Biochemist: The target is alanine--glyoxylate transaminase from Teladorsagia circumcincta, and the site mixes greasy side chains with acidic ones and stretches of polar backbone. How does a nanobody cover the hydrophobic parts without depriving the polar groups of partners?

The target sequence is: MSDSREGLQYLFKTKSNYTFAVSGTGHAGMECALVNLLERGDVFLVVEIGIWGKRAADLGSRMGATVHTVTAPHGQAVEKEAIEEALAKYKPAVLFVCHGESSTGVQQPLDGLGEACARHGTLLLVDTVASIGGAEFRMDEWGVDCVYAATQKVLNAPPGLAPISFSDKAV

The starting nanobody, numbered sequentially rather than by an antibody scheme, is: QVQLVETGGGLVQPGGSLRLSCTASGFTSSNYLMTWYRQAPGKQRELVAVILYSLGLANYTDSVRGRFTISRDNTKNMVYLQMNSLKPEDTAVYYCNVLGSSSWGQGTQVTVSS

In silico complex, binder last:
């Protein structure tokens, strides 16, 4: 366990001790993140740039969260200013962002988003299933509170695992 | 929602042991992170241990590492905290919860006193 955890900590660029692997695909990672970060009645904000954002919004709604979305025209990332306006307006417990949206090919910039979430008391959740290993990701430096991926993308490990890490703030 | 009830607290001498139990119901997923927190009088609640319920993977705050063990029994829907080598500093009300839940039970009192 410790050797595997250290590899996942390196992958996500985190020192977090709350770094695990759950059984399943990226969907299992998403479910693990949401069942542990949201409770009924929480406000959940989703940067919806493709199918993964739609799935996160649907799962949050099924869990009883009040879900809001921030969107952009198809094939475009959402502007940081629009995200920050939504953070201020809705005061969500959790903001979901898919870093690389495989359904559209869009990469969502994360610059300054961790700081914005911290200012609003919001936990930042990032899906890196399509982006990890191909795009830079630094959990701790970027202020990300929960991240998940899938092993087929990023590790020389058996398929069917979804690495996930939670910040100290999230626990 | 998940319902959690803590039991097993008591008075114990320094160096002693206790096992706390957490009865859980209402699980909708096996991927909950189950936790033990504690709160001493006049202090903020602090995380003690966490376990990924599905696989039994655990971690601990540094002050209890090597002395406390969190575990679960899938067949009984139970989460446990085995506390060994207890110190007066471990005196607190102990709470079991799901990570991220804002709903807290009454907890169970652990008092370590000579």
């Amino acid at each position: 366990m410790s050797d595997s955890r250290e590899g996942l900590q390196y992958l996500f660029k985190t020192k977090s001790n709350y770094t695990f692997a759950v059984s399943g695909t990226g969907h299992a990672g998403m479910e693990c993140a949401l069942v542990n970060l949201l409770e009924r009645g929480d406000v959940f904000l989703v940067v919806e740039i493709g199918i993964w954002g739609k799935r996160a919004a649907d799962l949050g709604s099924r869990m009883g969260a009040t879900v809001h979305t921030v969107t952009a025209p198809h094939g475009q990332a959402v502007e940081k200013e629009a995200i920050e306006e939504a953070l201020a307006k809705y005061k969500p417990a959790v903001l979901f962002v898919c870093h690389g949206e495989s359904s559209t090919g869009v990469q969502q910039p994360l610059d300054g988003l961790g700081e914005a979430c911290a200012r609003h008391g919001t936990l930042l959740l990032v899906d890196t299933v399509a982006s990890i290993g191909g795009a830079e990701f630094r959990m701790d430096e970027w202020g990300v509170d929960c991240v998940y991926a899938a092993t087929q993308k990023v590790l020389n490990a058996p398929p069917g695992l979804a690495p996930i890490s939670f910040s100290d703030k999230a626990v | 929602q998940v319902q959690l009830v803590e039991t097993g607290g008591g008075l114990v001498q320094p160096g002693g042991s206790l096992r706390l139990s957490c009865t859980a119901s209402g699980f909708t997923s096996s991927n909950y992170l189950m936790t033990w927190y504690r709160q001493a009088p006049g202090k903020q609640r602090e995380l003690v241990a966490v376990i990924l319920y599905s696989l039994g993977l655990a971690n601990y705050t540094d002050s209890v590492r090597g002395r406390f063990t969190i575990s679960r029994d899938n067949t009984k829907n139970m989460v446990y905290l085995q506390m060994n080598s207890l110190k007066p500093e471990d005196t607190a009300v102990y709470y079991c919860n799901v990570l991220g839940s804002s709903s807290w039970g009454q907890g169970t009192q652990v008092t370590v006193s000579s």

Structural biologist: Every structure and binding effect here, however plausible, is a prediction and not a measurement. At the start, the binder's CDR1 lies along the target helix bearing E31, V35 and N36, with L33 reaching the strand residues F20 and F166. CDR2 covers the target's N17, Y18, F20 and V22, while CDR3 meets F166, V171 and E39.

Biochemist: What does L to E at position 57, in CDR2, do?

Structural biologist: It is favored by the calculation. Leucine only rests against the target's M1. Glutamate keeps that contact and adds a hydrogen bond to the backbone of A21, probably satisfying a polar group that leucine cannot. This candidate becomes the best design so far.

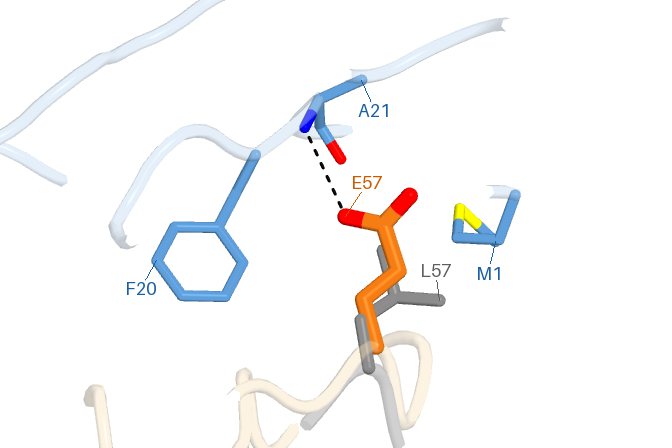
L to E at position 57 beside target M1, F20 and A21, with the old side chain gray, the new one orange and target residues blue. Dashes in these pictures mark polar contacts in a single prediction; some don't hold up in repeat predictions, and the text doesn't count them.

Biochemist: And L to Y at position 33, in CDR1?

Structural biologist: That is strongly disfavored. Leucine nestles among the target's F20, N36 and F166, and its backbone hydrogen-bonds to N36. With tyrosine, no reliable binding arrangement emerges. A large ring with a hydroxyl may not suit this mostly hydrophobic spot, so leucine stays.

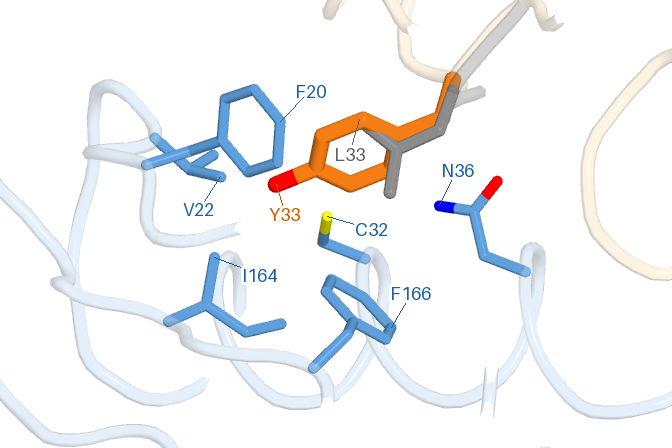
L to Y at position 33, overlaid on the earlier design's pose, near target F20, N36 and F166.

Biochemist: What about L to F at position 99, in CDR3?

Structural biologist: The calculation disfavors it. Leucine touches the target's N36, F166 and V171; phenylalanine trades N36 for A170. Elsewhere, the binder's L55 gains contact with V22 and S23, while E57 leaves M1. The ring may seat the binder a little differently, and it is not kept.

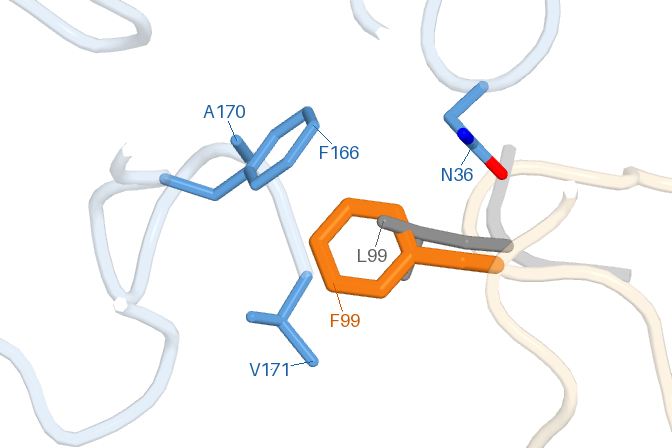
L to F at position 99, with target N36, F166, A170 and V171.

Biochemist: How does E to P at position 57 fare?

Structural biologist: It is heavily disfavored, and the complex can no longer be modelled with confidence. Glutamate's links to the target's M1 and A21 cannot be the whole explanation, since leucine also lacks the hydrogen bond. Proline's rigid backbone may distort CDR2. Glutamate remains.

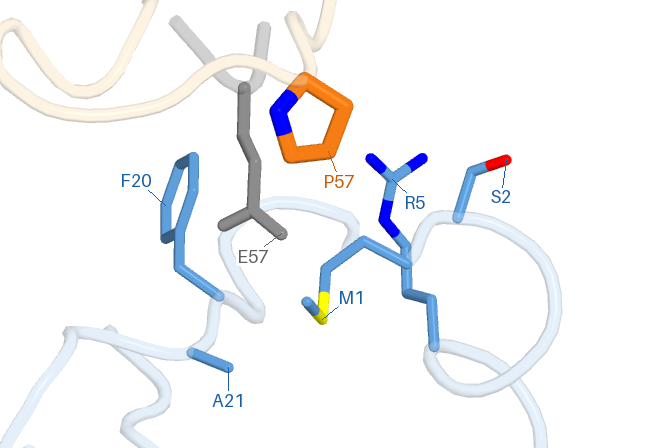
E to P at position 57, with target M1, F20 and A21.

Biochemist: Suppose we take Y to W at position 32, in CDR1.

Structural biologist: This candidate is disfavored by the calculation. Both rings lean on the target's V35, so the larger one finds no new partner, and the binder's E57 loses M1. The contacts say little more about why, and tyrosine stays.

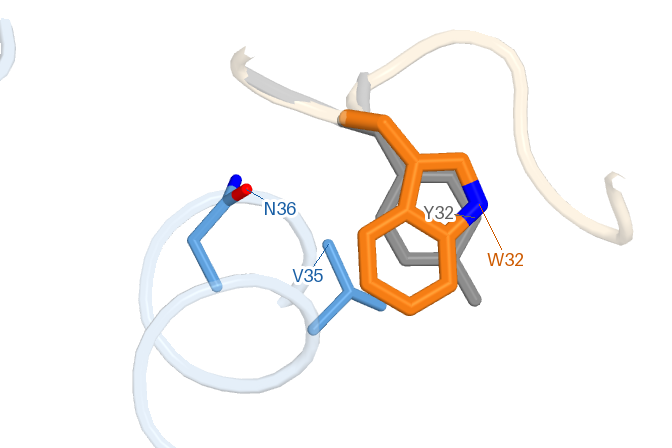
Y to W at position 32, beside target V35 and N36.

Biochemist: And Y to K at position 32?

Structural biologist: Lysine is disfavored too. It hydrogen-bonds to the target's V35 backbone and forms a salt bridge with E39, but gives up tyrosine's packing against V35, and E57 again loses M1. Exposed polar contacts compete with water and may not repay the lost packing. We keep tyrosine.

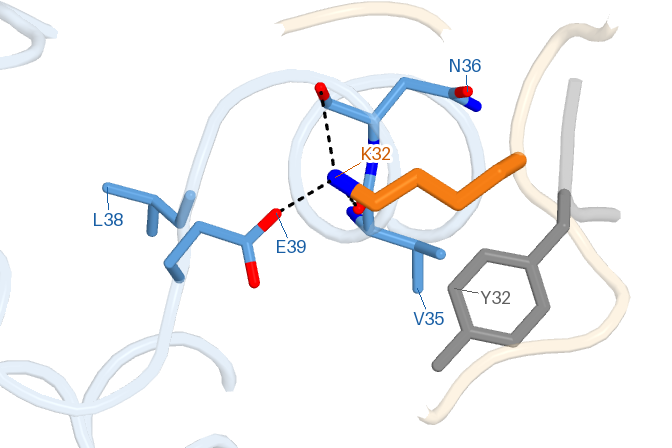
Y to K at position 32, with target V35, N36, L38 and E39.

Biochemist: What happens with N to Q at position 59, in CDR2, together with G to K at position 100, in CDR3?

Structural biologist: The pair is favored by the calculation. Glutamine gives up asparagine's hydrogen bond to the target's N17 backbone but spreads over N17, Y18 and F20. Glycine only grazes N36 and E39, whereas lysine runs along L37, L38 and E39 and makes a salt bridge with D42, suiting both its hydrocarbon stem and its charged tip. The binder's S29 also gains a hydrogen bond to E31, and L55 reaches S23. Neither substitution can be credited alone, and both join the best design so far.

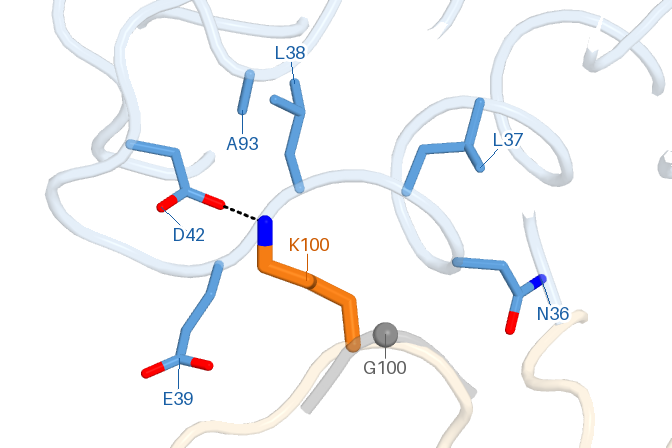
G to K at position 100, with target L37, L38, E39 and D42.

Biochemist: How about L to F at position 33 with K to R at position 100?

Structural biologist: Together they are disfavored. Phenylalanine keeps leucine's partners and adds the target's C32. Arginine holds L37 but leaves L38, E39 and D42, turning to L123 and the backbone of K169 and A170. The binder's V50 and L52 also lose F20, and S29 loses its bond to E31. Either the ring's bulk or the missing salt bridge could be responsible, and neither substitution is kept.

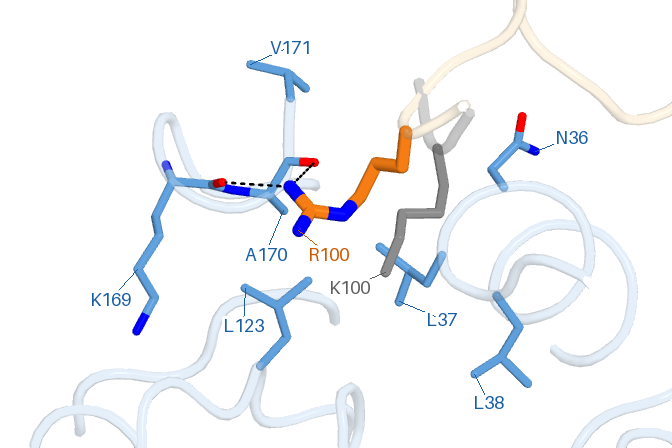
K to R at position 100, with target L37, L123, K169 and A170.

Biochemist: What of S to P at position 29, in CDR1, with L to F at position 55, in CDR2?

Structural biologist: The calculation disfavors this by a wide margin. Proline lacks serine's hydrogen bond to the target's E31 and finds no lasting partner, and the binder's N31 loses its bond to E31 too. Phenylalanine adds A21 to leucine's V22 and S23, and Q59 reaches R5, but L52 loses V22 and K100 loses L38. Releasing E31 is a plausible cause, though the effects cannot be separated. Both are dropped.

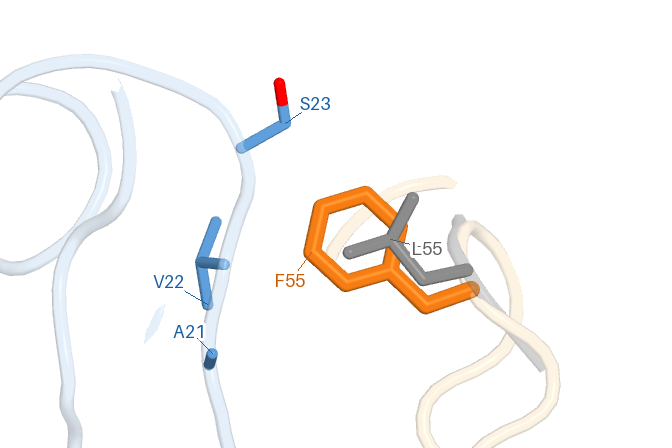
L to F at position 55, with target A21, V22 and S23.

Biochemist: And L to V at position 52, in CDR2, with K to R at position 100?

Structural biologist: That combination is disfavored. Leucine spans the target's F20 and V22, while the shorter valine reaches only F20, and the binder's L55 loses S23. Arginine lies against N36, L37 and L123, again without the D42 salt bridge, so positive charge alone does not seem to secure that pairing. Either substitution may contribute, and both are set aside.

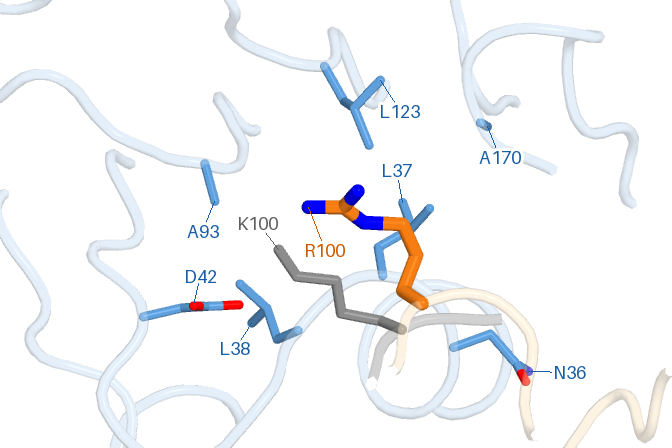
K to R at position 100, with target N36, L37, D42 and L123.

Biochemist: What does Q to H at position 59 bring?

Structural biologist: The calculation is essentially indifferent to it. Histidine retains glutamine's contacts with the target's N17, Y18 and F20, touches R5, and hydrogen-bonds to R5 and the backbone of N17 and T19. Those bonds may merely replace ones made with water. Glutamine stays.

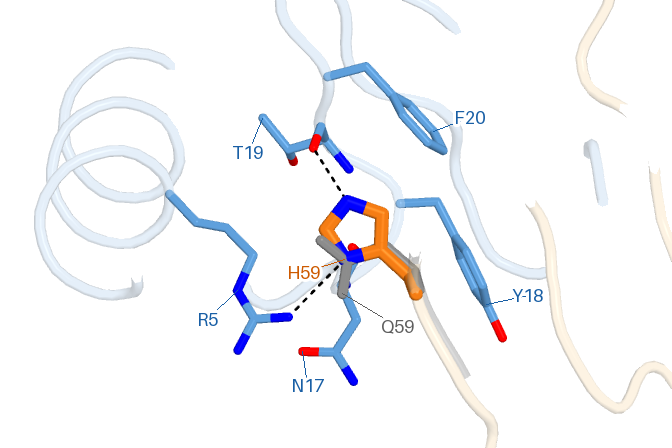
Q to H at position 59, with target R5, N17, Y18, T19 and F20.

Biochemist: How does S to Y at position 29 come out?

Structural biologist: It is strongly disfavored by the calculation. Tyrosine lies against the target's E31 and V35, but serine's hydrogen bond to E31 disappears, as does that of the binder's N31. As in the proline candidate, this suggests that the carboxylate needs its hydrogen-bond donors. Serine is retained.

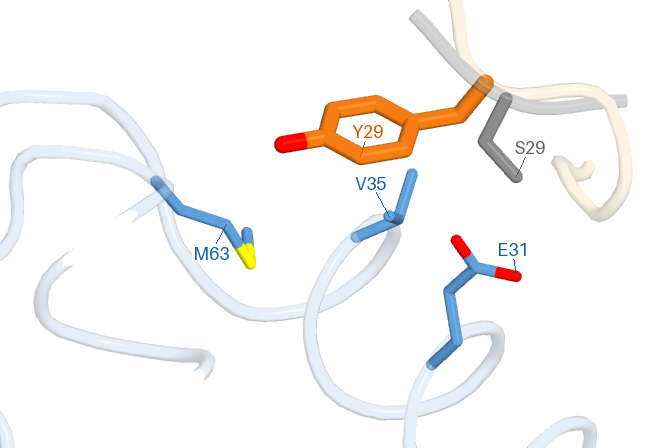
S to Y at position 29, with target E31, V35 and M63.

Biochemist: What about L to M at position 33 with K to F at position 100?

Structural biologist: This candidate is heavily disfavored. Methionine reproduces leucine's contacts. Phenylalanine cannot form the salt bridge with the target's D42, and settles among N36, L37, L123, F166 and A170. The binder's V50 loses F20, and E57 loses its bond to A21. The lost polar links may outweigh the added hydrophobic contact, though methionine cannot be cleared. Neither is carried forward.

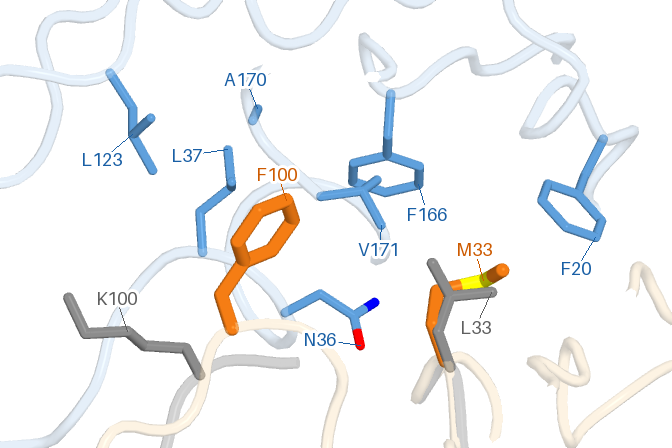
K to F at position 100 and L to M at position 33, with target F20, N36, L37, L123 and F166.

Biochemist: And L to N at position 55?

Structural biologist: The calculation favors it. Leucine touches the target's V22 and S23; asparagine instead hydrogen-bonds to the backbone of A21, as the binder's E57 does. Although V50 loses F20, a polar partner for this strand appears to be worth more than greasy contact here. This becomes the best design so far.

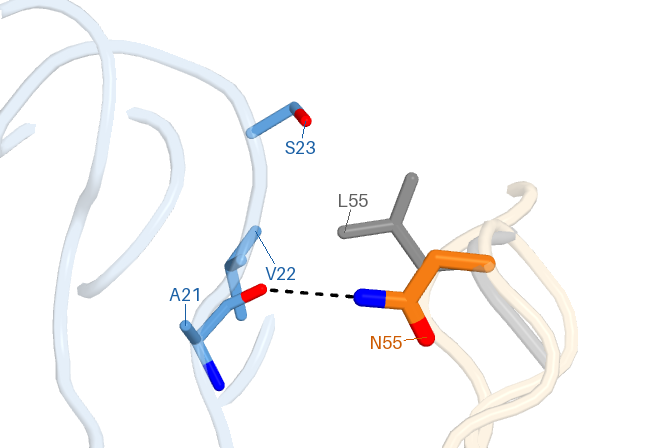
L to N at position 55, with target A21, V22 and S23.

Biochemist: What follows from S to V at position 101, in CDR3?

Structural biologist: Valine is disfavored. Serine only brushes the target's E39, and valine makes no persistent contact, but the binder's neighboring S102 loses its backbone hydrogen bond to E39. V50 regains F20 and Q59 bonds to R5, while the binder's R65 comes near that same positive residue. The branched side chain may shift the loop, so serine stays.

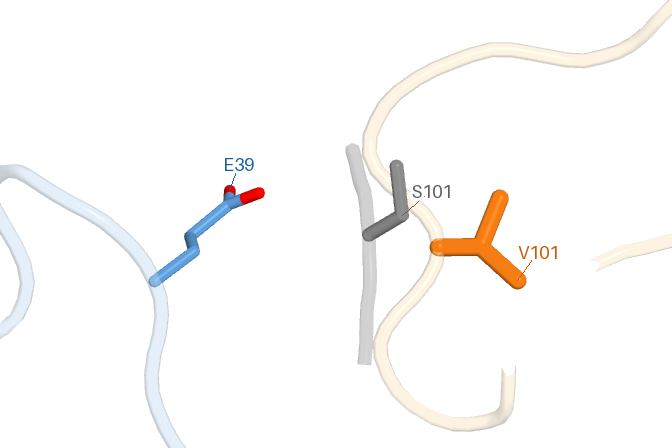
S to V at position 101, beside target E39.

Biochemist: How about Y to D at position 32 with L to I at position 33?

Structural biologist: They are disfavored by a large margin. Aspartate hardly reaches the target's V35 and N36, so tyrosine's packing is gone, while isoleucine keeps leucine's partners. The binder's S29 trades its E31 bond for contact with V35, and L52 loses V22. Uncovering V35 and bringing negative charge to an acidic region may hurt, but isoleucine could share the blame. Both are discarded.

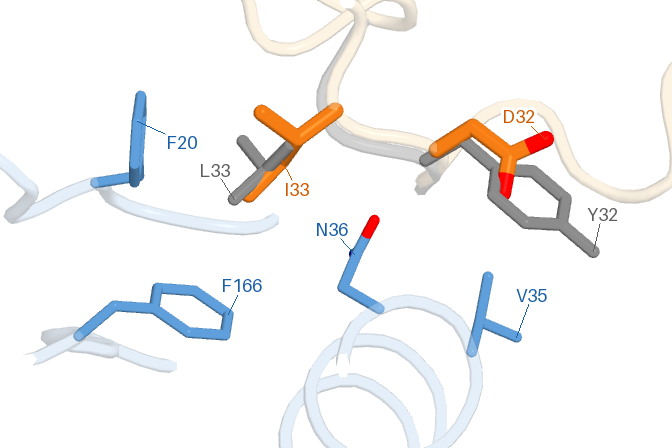
L to I at position 33 and Y to D at position 32, with target F20, V35, N36 and F166.

Biochemist: And S to N at position 102, in CDR3?

Structural biologist: It is disfavored by the calculation. Both residues hydrogen-bond to the target's E39 through backbone and side chain, and the binder's V50 regains F20, so the contacts do not explain the result. Serine remains.

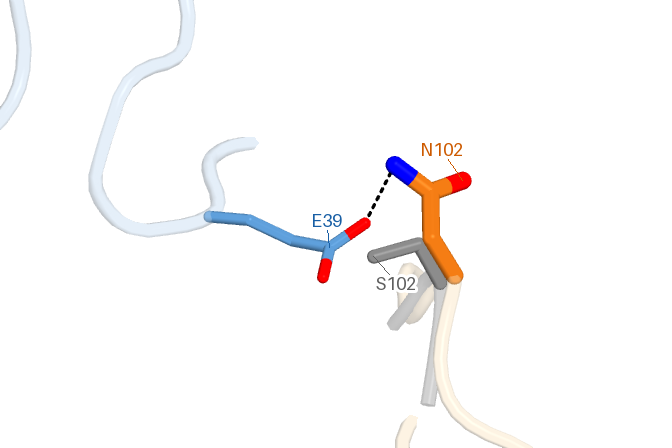
S to N at position 102, beside target E39.

Biochemist: Which design is best overall, and what does this target want?

Structural biologist: It carries L to N at position 55, L to E at position 57, N to Q at position 59 and G to K at position 100. The calculation strongly favors it over the start and models its interface confidently.

Its sequence is: QVQLVETGGGLVQPGGSLRLSCTASGFTSSNYLMTWYRQAPGKQRELVAVILYSNGEAQYTDSVRGRFTISRDNTKNMVYLQMNSLKPEDTAVYYCNVLKSSSWGQGTQVTVSS

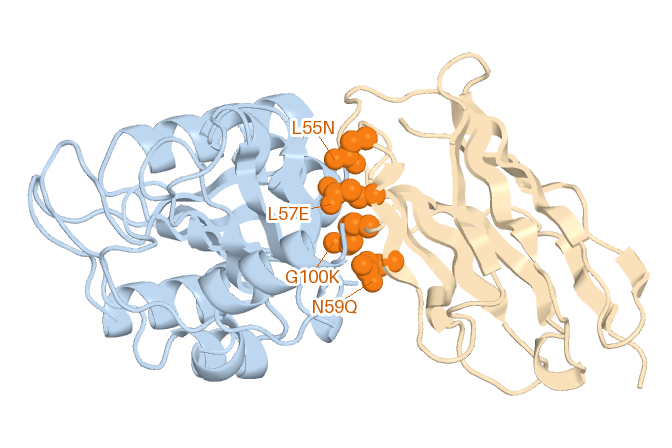
The final complex, with the target pale blue, the binder pale orange and side chains that differ from the start as orange spheres.

Structural biologist: The predictions favor a hydrophobic center bordered by well-placed polar groups. The binder's L33, L52 and L99 cover the target's F20, V22, F166 and V171, and Y32 covers V35. Framework L47 and CDR2's V50 meet Y18, though neither is varied here.

Around that center, the predictions favor hydrogen-bond donors at binder positions 29 and 31 for the target's E31, asparagine at 55 and glutamate at 57 for the A21 backbone, and glutamine or histidine at 59. In CDR3 they favor serines at 101 and 102 beside E39, and lysine at 100 reaching D42, although that lysine is only ever changed alongside another residue.

They argue against aromatic rings at 29, 33 and 99, proline at 57, the tested replacements for Y32, and substitutions that cost the links to E31 or D42. Extra contacts alone do not make predicted binding stronger.